Biochemist: The target is gluconokinase, with this sequence: MQNAFEGVDANSWVHGSGAVSPVIVMGVSGCGKTTLGSALAERLNATFLDADDFHPEANVAKMRAGMPLSDVDRAPWLSALNRELRTRSAAGEAVVLACSALKKNYRAAISADLAQAHWIFLDGSFELIAARMRARPNHYMPESLLRSQFEALERPADAMTISIALSAAEQVDAALRGLQRHSPD

The starting minibinder is: MEELIDEVIVEYNGKEYTVEVYMLDDERVKLSYENKERTVSAILYLEVDEKLYEAAKEVVEEALK

Computed backbone of the complex, before any changes:
């Protein structure tokens, strides 16, 4: 029996110029962006990208020195992500990007001058994420760090929202179904 | 007061070393191995696993010099 998702692939997102719309998975730290993003990329035969790999050296140096990043520091990082997405889209390459992208203006910068981008918001309550982090052996996130993530989060109005209460497989299935419904015409 | 929140296992020259991670405040964590330590941003710890590992490895390398 064929896979129920056999009809969903990157070709359904191709524009007249041959450009392909990227998929961006967002949410707070600990919500499973990388797990969903990489699994989804496999199902779509797309390249998986992690936004944290694109920080300029100056930002990495600040973070390694224990310094916070300002919005001025973030601007070149967001520009690099946008440039990466635009370049691959124009080349016809399907991409799934994992990026926290907690604020509206970050999301606007990431998708600037793209004909279309498919935003997926992995949604989970503070309590659910905190409980999952506590259950991990020899690794957990202090609640104060998680709380600051939720305080920074400006919930997207027009993203596909997927609950983290779903299993990993159910999350992938939901993402695929949502992407199929939003294929460009 | 510093709170131990994690451990990073680092491989160096075929051996494994345990680097302790302490919460300093909402913006900073400390990587510690023996008599060497390094403070990094909480964002590095939360989001940039590969760079966290590299920083932890450097602490081990400094301790073993």

Structural biologist: All the structures and changes in binding discussed here are predictions, not measurements.

Biochemist: Is it correct that the binder change I43→E outperforms the starting design?

Structural biologist: Correct, it is predicted to bind better. In helix 1, I43 only grazes the target's M63. Glutamate rests against that methionine and forms a salt bridge with the target's R74, which probably outweighs a hydrogen bond lost between binder E3 and target Y140. This variant becomes the template, the design that further changes build on.

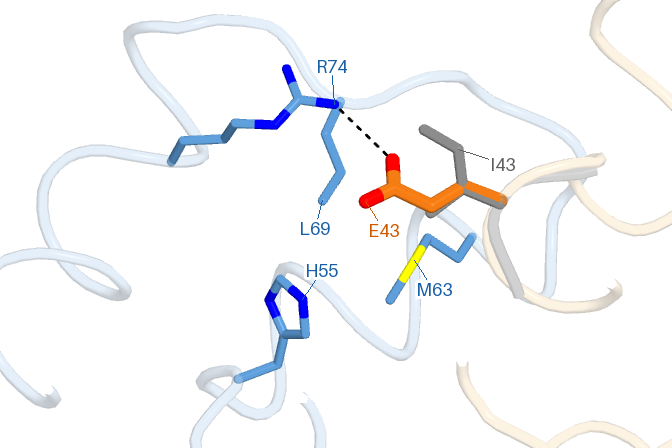
I43→E beside target H55, M63, L69 and R74, with the old side chain gray, the new one orange and target residues blue. Here and below, any dashes link polar atoms that lie close in one sampled model; a bond that most other predictions lack is treated as absent in the text.

Biochemist: Does R38→Q leave binding unchanged?

Structural biologist: Yes, predicted binding is about the same. R38, on strand 4, puts a positive charge near the target's R64. Glutamine removes that charge and hydrogen-bonds to the backbone of R64. The contacts don't explain why this brings no gain, and the template keeps R38.

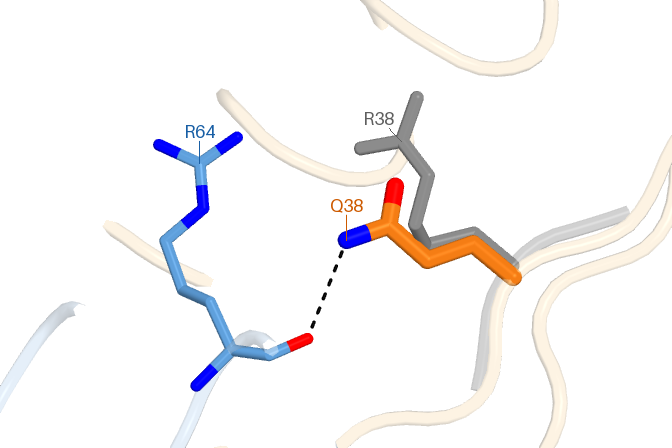
R38→Q beside target R64.

Biochemist: If S41→Y were made, would binding suffer?

Structural biologist: Yes, it is expected to suffer badly. S41, on strand 4, nestles against the target's M63 and G66 and shares a backbone-to-backbone hydrogen bond with M63. With tyrosine, the binder has no reliable placement. A large ring probably cannot fit where the chains run so close.

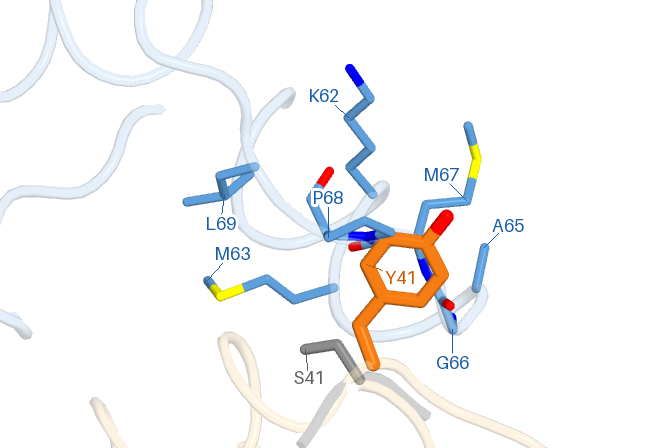
S41→Y laid onto the template's pose, near target M63, G66 and their neighbours.

Biochemist: Quick question: does E43→D make it bind better?

Structural biologist: No, modelled binding is far worse. Glutamate reaches the target's M63 and R74, whereas the aspartate variant cannot be positioned with confidence. The charge is the same but the side chain is a carbon shorter, which suggests that reach matters.

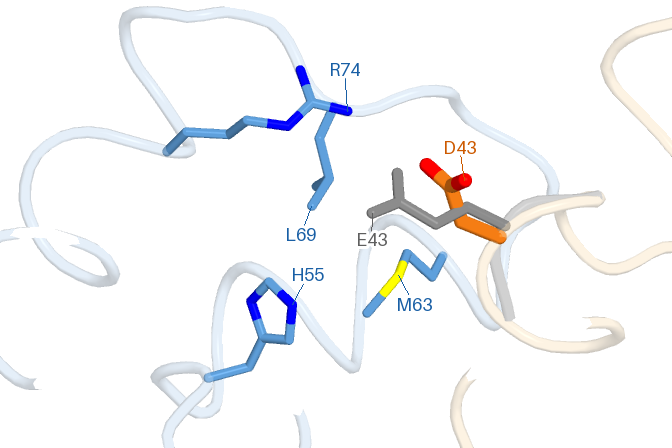
E43→D laid onto the template's pose, near target H55, M63, L69 and R74.

Biochemist: Could you say whether I5→M is a favourable change?

Structural biologist: It is predicted to be neutral. I5, on strand 1, lies against the target's P142. Methionine keeps that contact, adds target Y140 and L145, and pairs its backbone with that of Y140. However, binder A42 and L46 lose their packing on L145, so gains and losses may cancel. I5 stays.

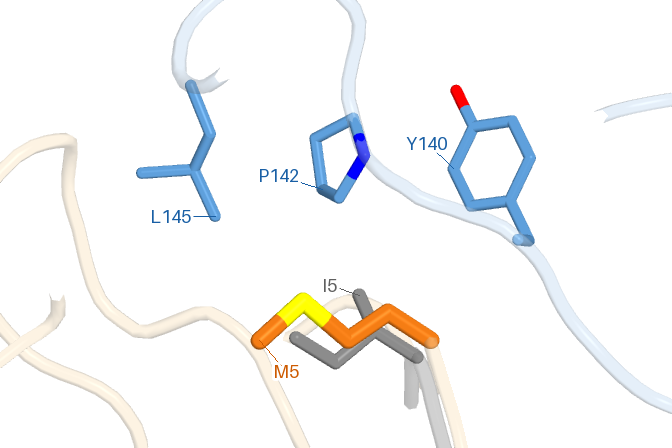
I5→M beside target Y140, P142 and L145.

Biochemist: Is it correct to say that E43→L outperforms the template?

Structural biologist: Incorrect, it underperforms in the prediction. Leucine still meets the target's M63 and also touches L69, but the salt bridge to R74 is gone. Extra hydrophobic contact apparently cannot replace a well-placed negative charge.

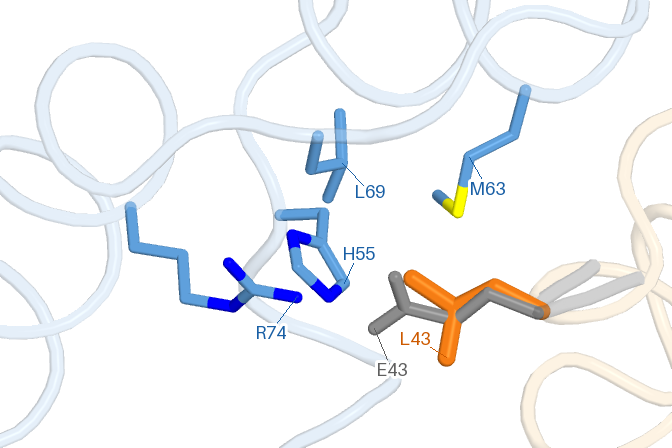
E43→L beside target H55, M63, L69 and R74.

Biochemist: Does E58→Q leave binding as it is?

Structural biologist: No, computed binding falls sharply. E58, in helix 2, forms a salt bridge with the target's R64. Glutamine, similar in size but neutral, hardly contacts that arginine, and the binder shifts on the target. The charge pair likely helps hold it in position.

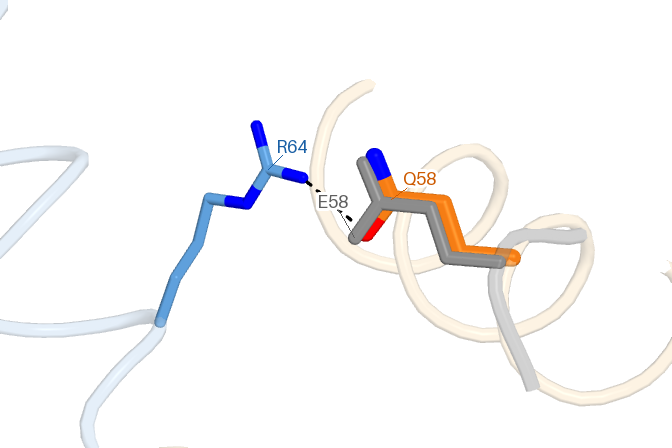
E58→Q beside target R64.

Biochemist: Would binding suffer with V40→E?

Structural biologist: Yes, the predicted loss is large. V40, on strand 4, leans on the target's R64, and with glutamate no dependable arrangement emerges. An acid beside arginine sounds attractive, but this spot may need compact nonpolar packing, and binder E54 and E58 already pair with R64. Valine also suits a strand better.

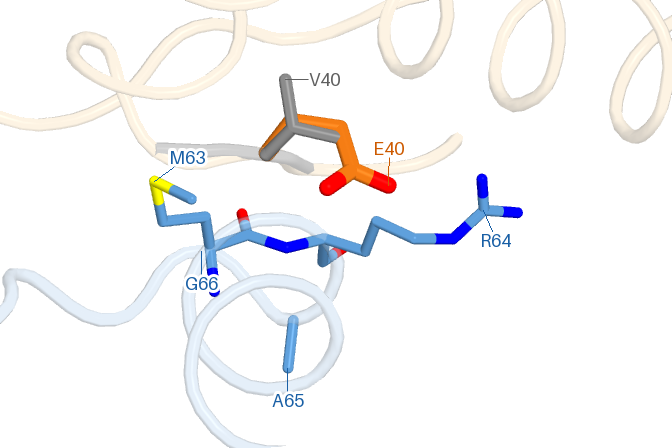
V40→E laid onto the template's pose, near target M63, R64, A65 and G66.

Biochemist: Does T39→I make the binder hold the target better?

Structural biologist: No, it is predicted to bind far worse. T39, also on strand 4, only brushes the target's R64, A65 and G66, yet isoleucine leaves the binder's placement uncertain. Such light contacts don't explain the loss, though added bulk or the missing hydroxyl might contribute.

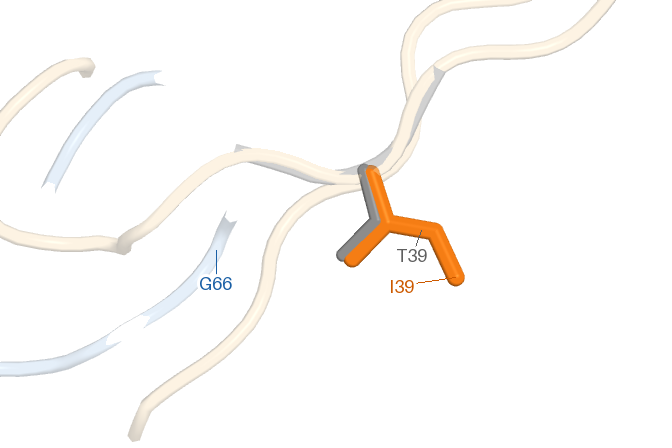
T39→I laid onto the template's pose, near target G66.

Biochemist: Is E47→N a favourable step?

Structural biologist: Yes, the prediction is favourable. E47, in helix 1, sits close to another acid, the target's D52. Asparagine removes that like-charge pairing and hydrogen-bonds to the target's S29. Either effect could account for the gain, which comes even though binder Y45 stops packing against target L145. N47 joins E43 in the template.

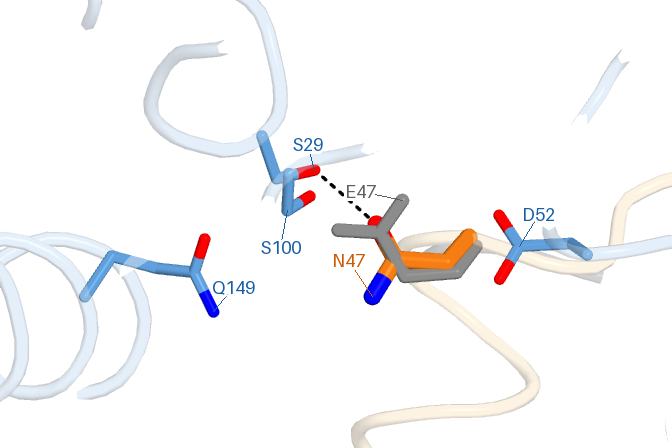
E47→N beside target S29, D52, S100 and Q149.

Biochemist: Is it correct that M23→L outperforms this template?

Structural biologist: Correct, its modelled binding is better. On strand 2, both residues lie against the target's P142 and L145, so the contacts alone don't explain it. Leucine is less flexible and may fit that hydrophobic patch at a lower cost in freedom of movement. L23 is carried forward.

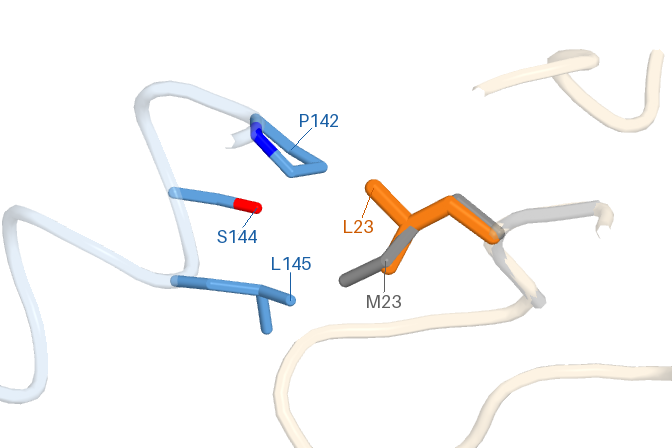
M23→L beside target P142, S144 and L145.

Biochemist: Is binding unchanged by L46→T?

Structural biologist: No, predicted binding goes down. L46, in helix 1, contacts the target's M141 and L145, and so does threonine. Being smaller and partly polar, it probably covers those greasy side chains less well, and it is also less suited to a helix.

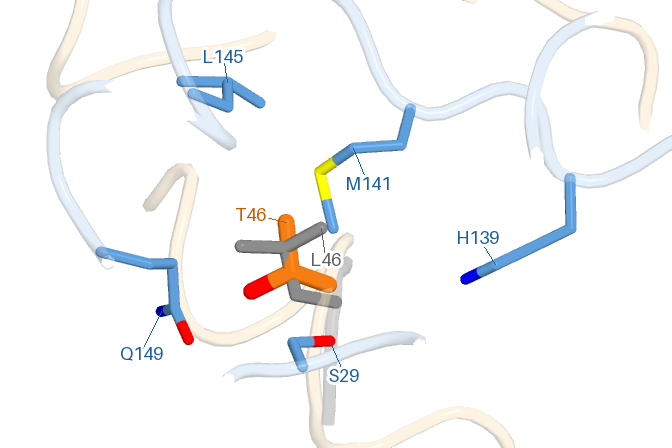
L46→T with target M141, L145 and nearby residues.

Biochemist: If V48→A were made, would binding suffer?

Structural biologist: Yes, it is expected to weaken. V48, in the loop after helix 1, touches the target's M63. Alanine keeps no consistent contact with the target, presumably because it is too short. The template is unchanged.

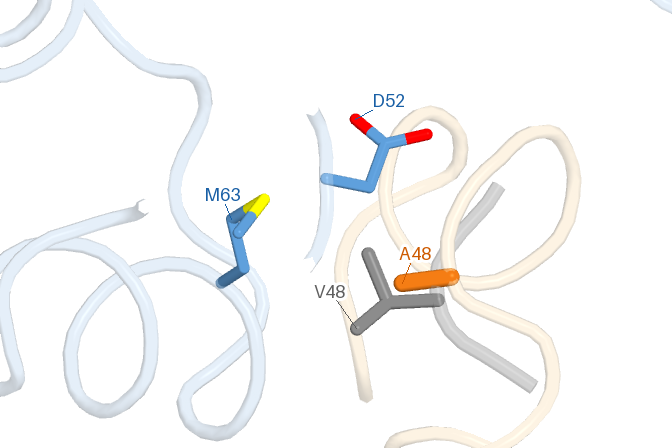
V48→A beside target D52 and M63.

Biochemist: And does V48→L make it bind better?

Structural biologist: Yes, computed binding goes up. Leucine keeps valine's contact with the target's M63 and extends to its D52. Alanine, valine and leucine improve in order of size, which suggests a space that the longer side chain fills. L48 enters the template.

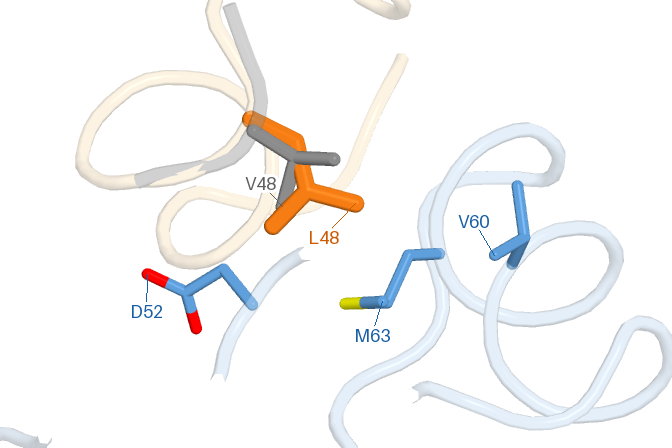
V48→L beside target D52, V60 and M63.

Biochemist: Could you say whether D26→L is favourable?

Structural biologist: It is predicted to be strongly unfavourable. D26 sits in a binder loop and only skims the target's L145 and S148. The leucine variant yields no trustworthy binding arrangement. Those faint contacts offer no explanation, but aspartate may support the loop's shape.

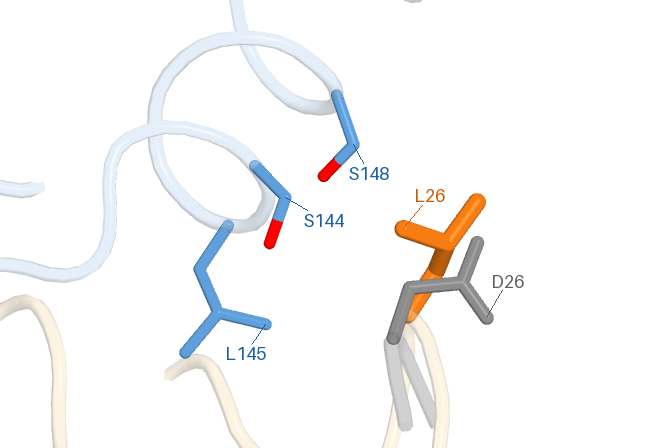
D26→L laid onto the template's pose, near target S144, L145 and S148.

Biochemist: Is it correct to say that Y45→V outperforms the template?

Structural biologist: Incorrect, its predicted binding is far worse. Y45, in helix 1, lies against the target's Y140 and hydrogen-bonds to that residue's backbone. Valine makes no lasting contact with the target, probably because it lacks both the ring's reach and the hydroxyl. Y45 stays.

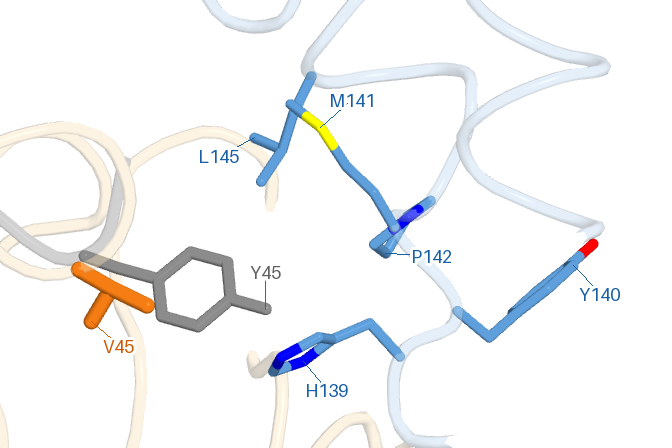
Y45→V with target Y140 and nearby residues.

Biochemist: Which design is best overall?

Structural biologist: The one carrying I43→E, E47→N, M23→L and V48→L. It is predicted to bind far better than the start, and its interface is modelled with confidence.

Its sequence is: MEELIDEVIVEYNGKEYTVEVYLLDDERVKLSYENKERTVSAELYLNLDEKLYEAAKEVVEEALK

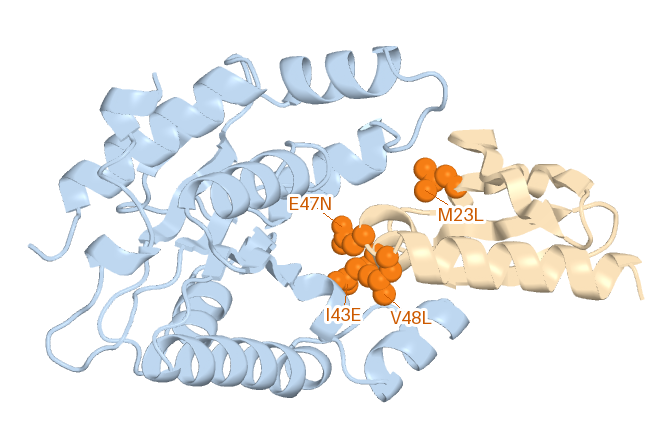
The whole final complex, with the target pale blue, the binder pale orange and the side chains that differ from the start as orange spheres.

Biochemist: So what does this target want from a binder?

Structural biologist: The predictions favour acids placed to meet the target's arginines: binder E43 for R74, and binder E54 and E58 for R64. Near the target's D52, they prefer neutral, polar asparagine to glutamate at binder position 47.

They also favour good coverage of two hydrophobic areas. The target's M63 is met by binder L44 and L48, with leucine the best of the residues tried at 48. The target's M141, P142 and L145 suit leucines at binder positions 23 and 46, while binder Y45 supplies a ring and a hydrogen bond for target Y140. Along the target's M63 to G66, the predictions favour keeping the binder's compact T39, V40 and S41.

In the binder, they argue against more bulk at 39 or 41, an acid at 40, a shorter or uncharged residue at 43, and neutralising 58. They also disfavour shrinking 45, 46 or 48, and putting leucine in place of the loop's D26, however little that aspartate touches the target.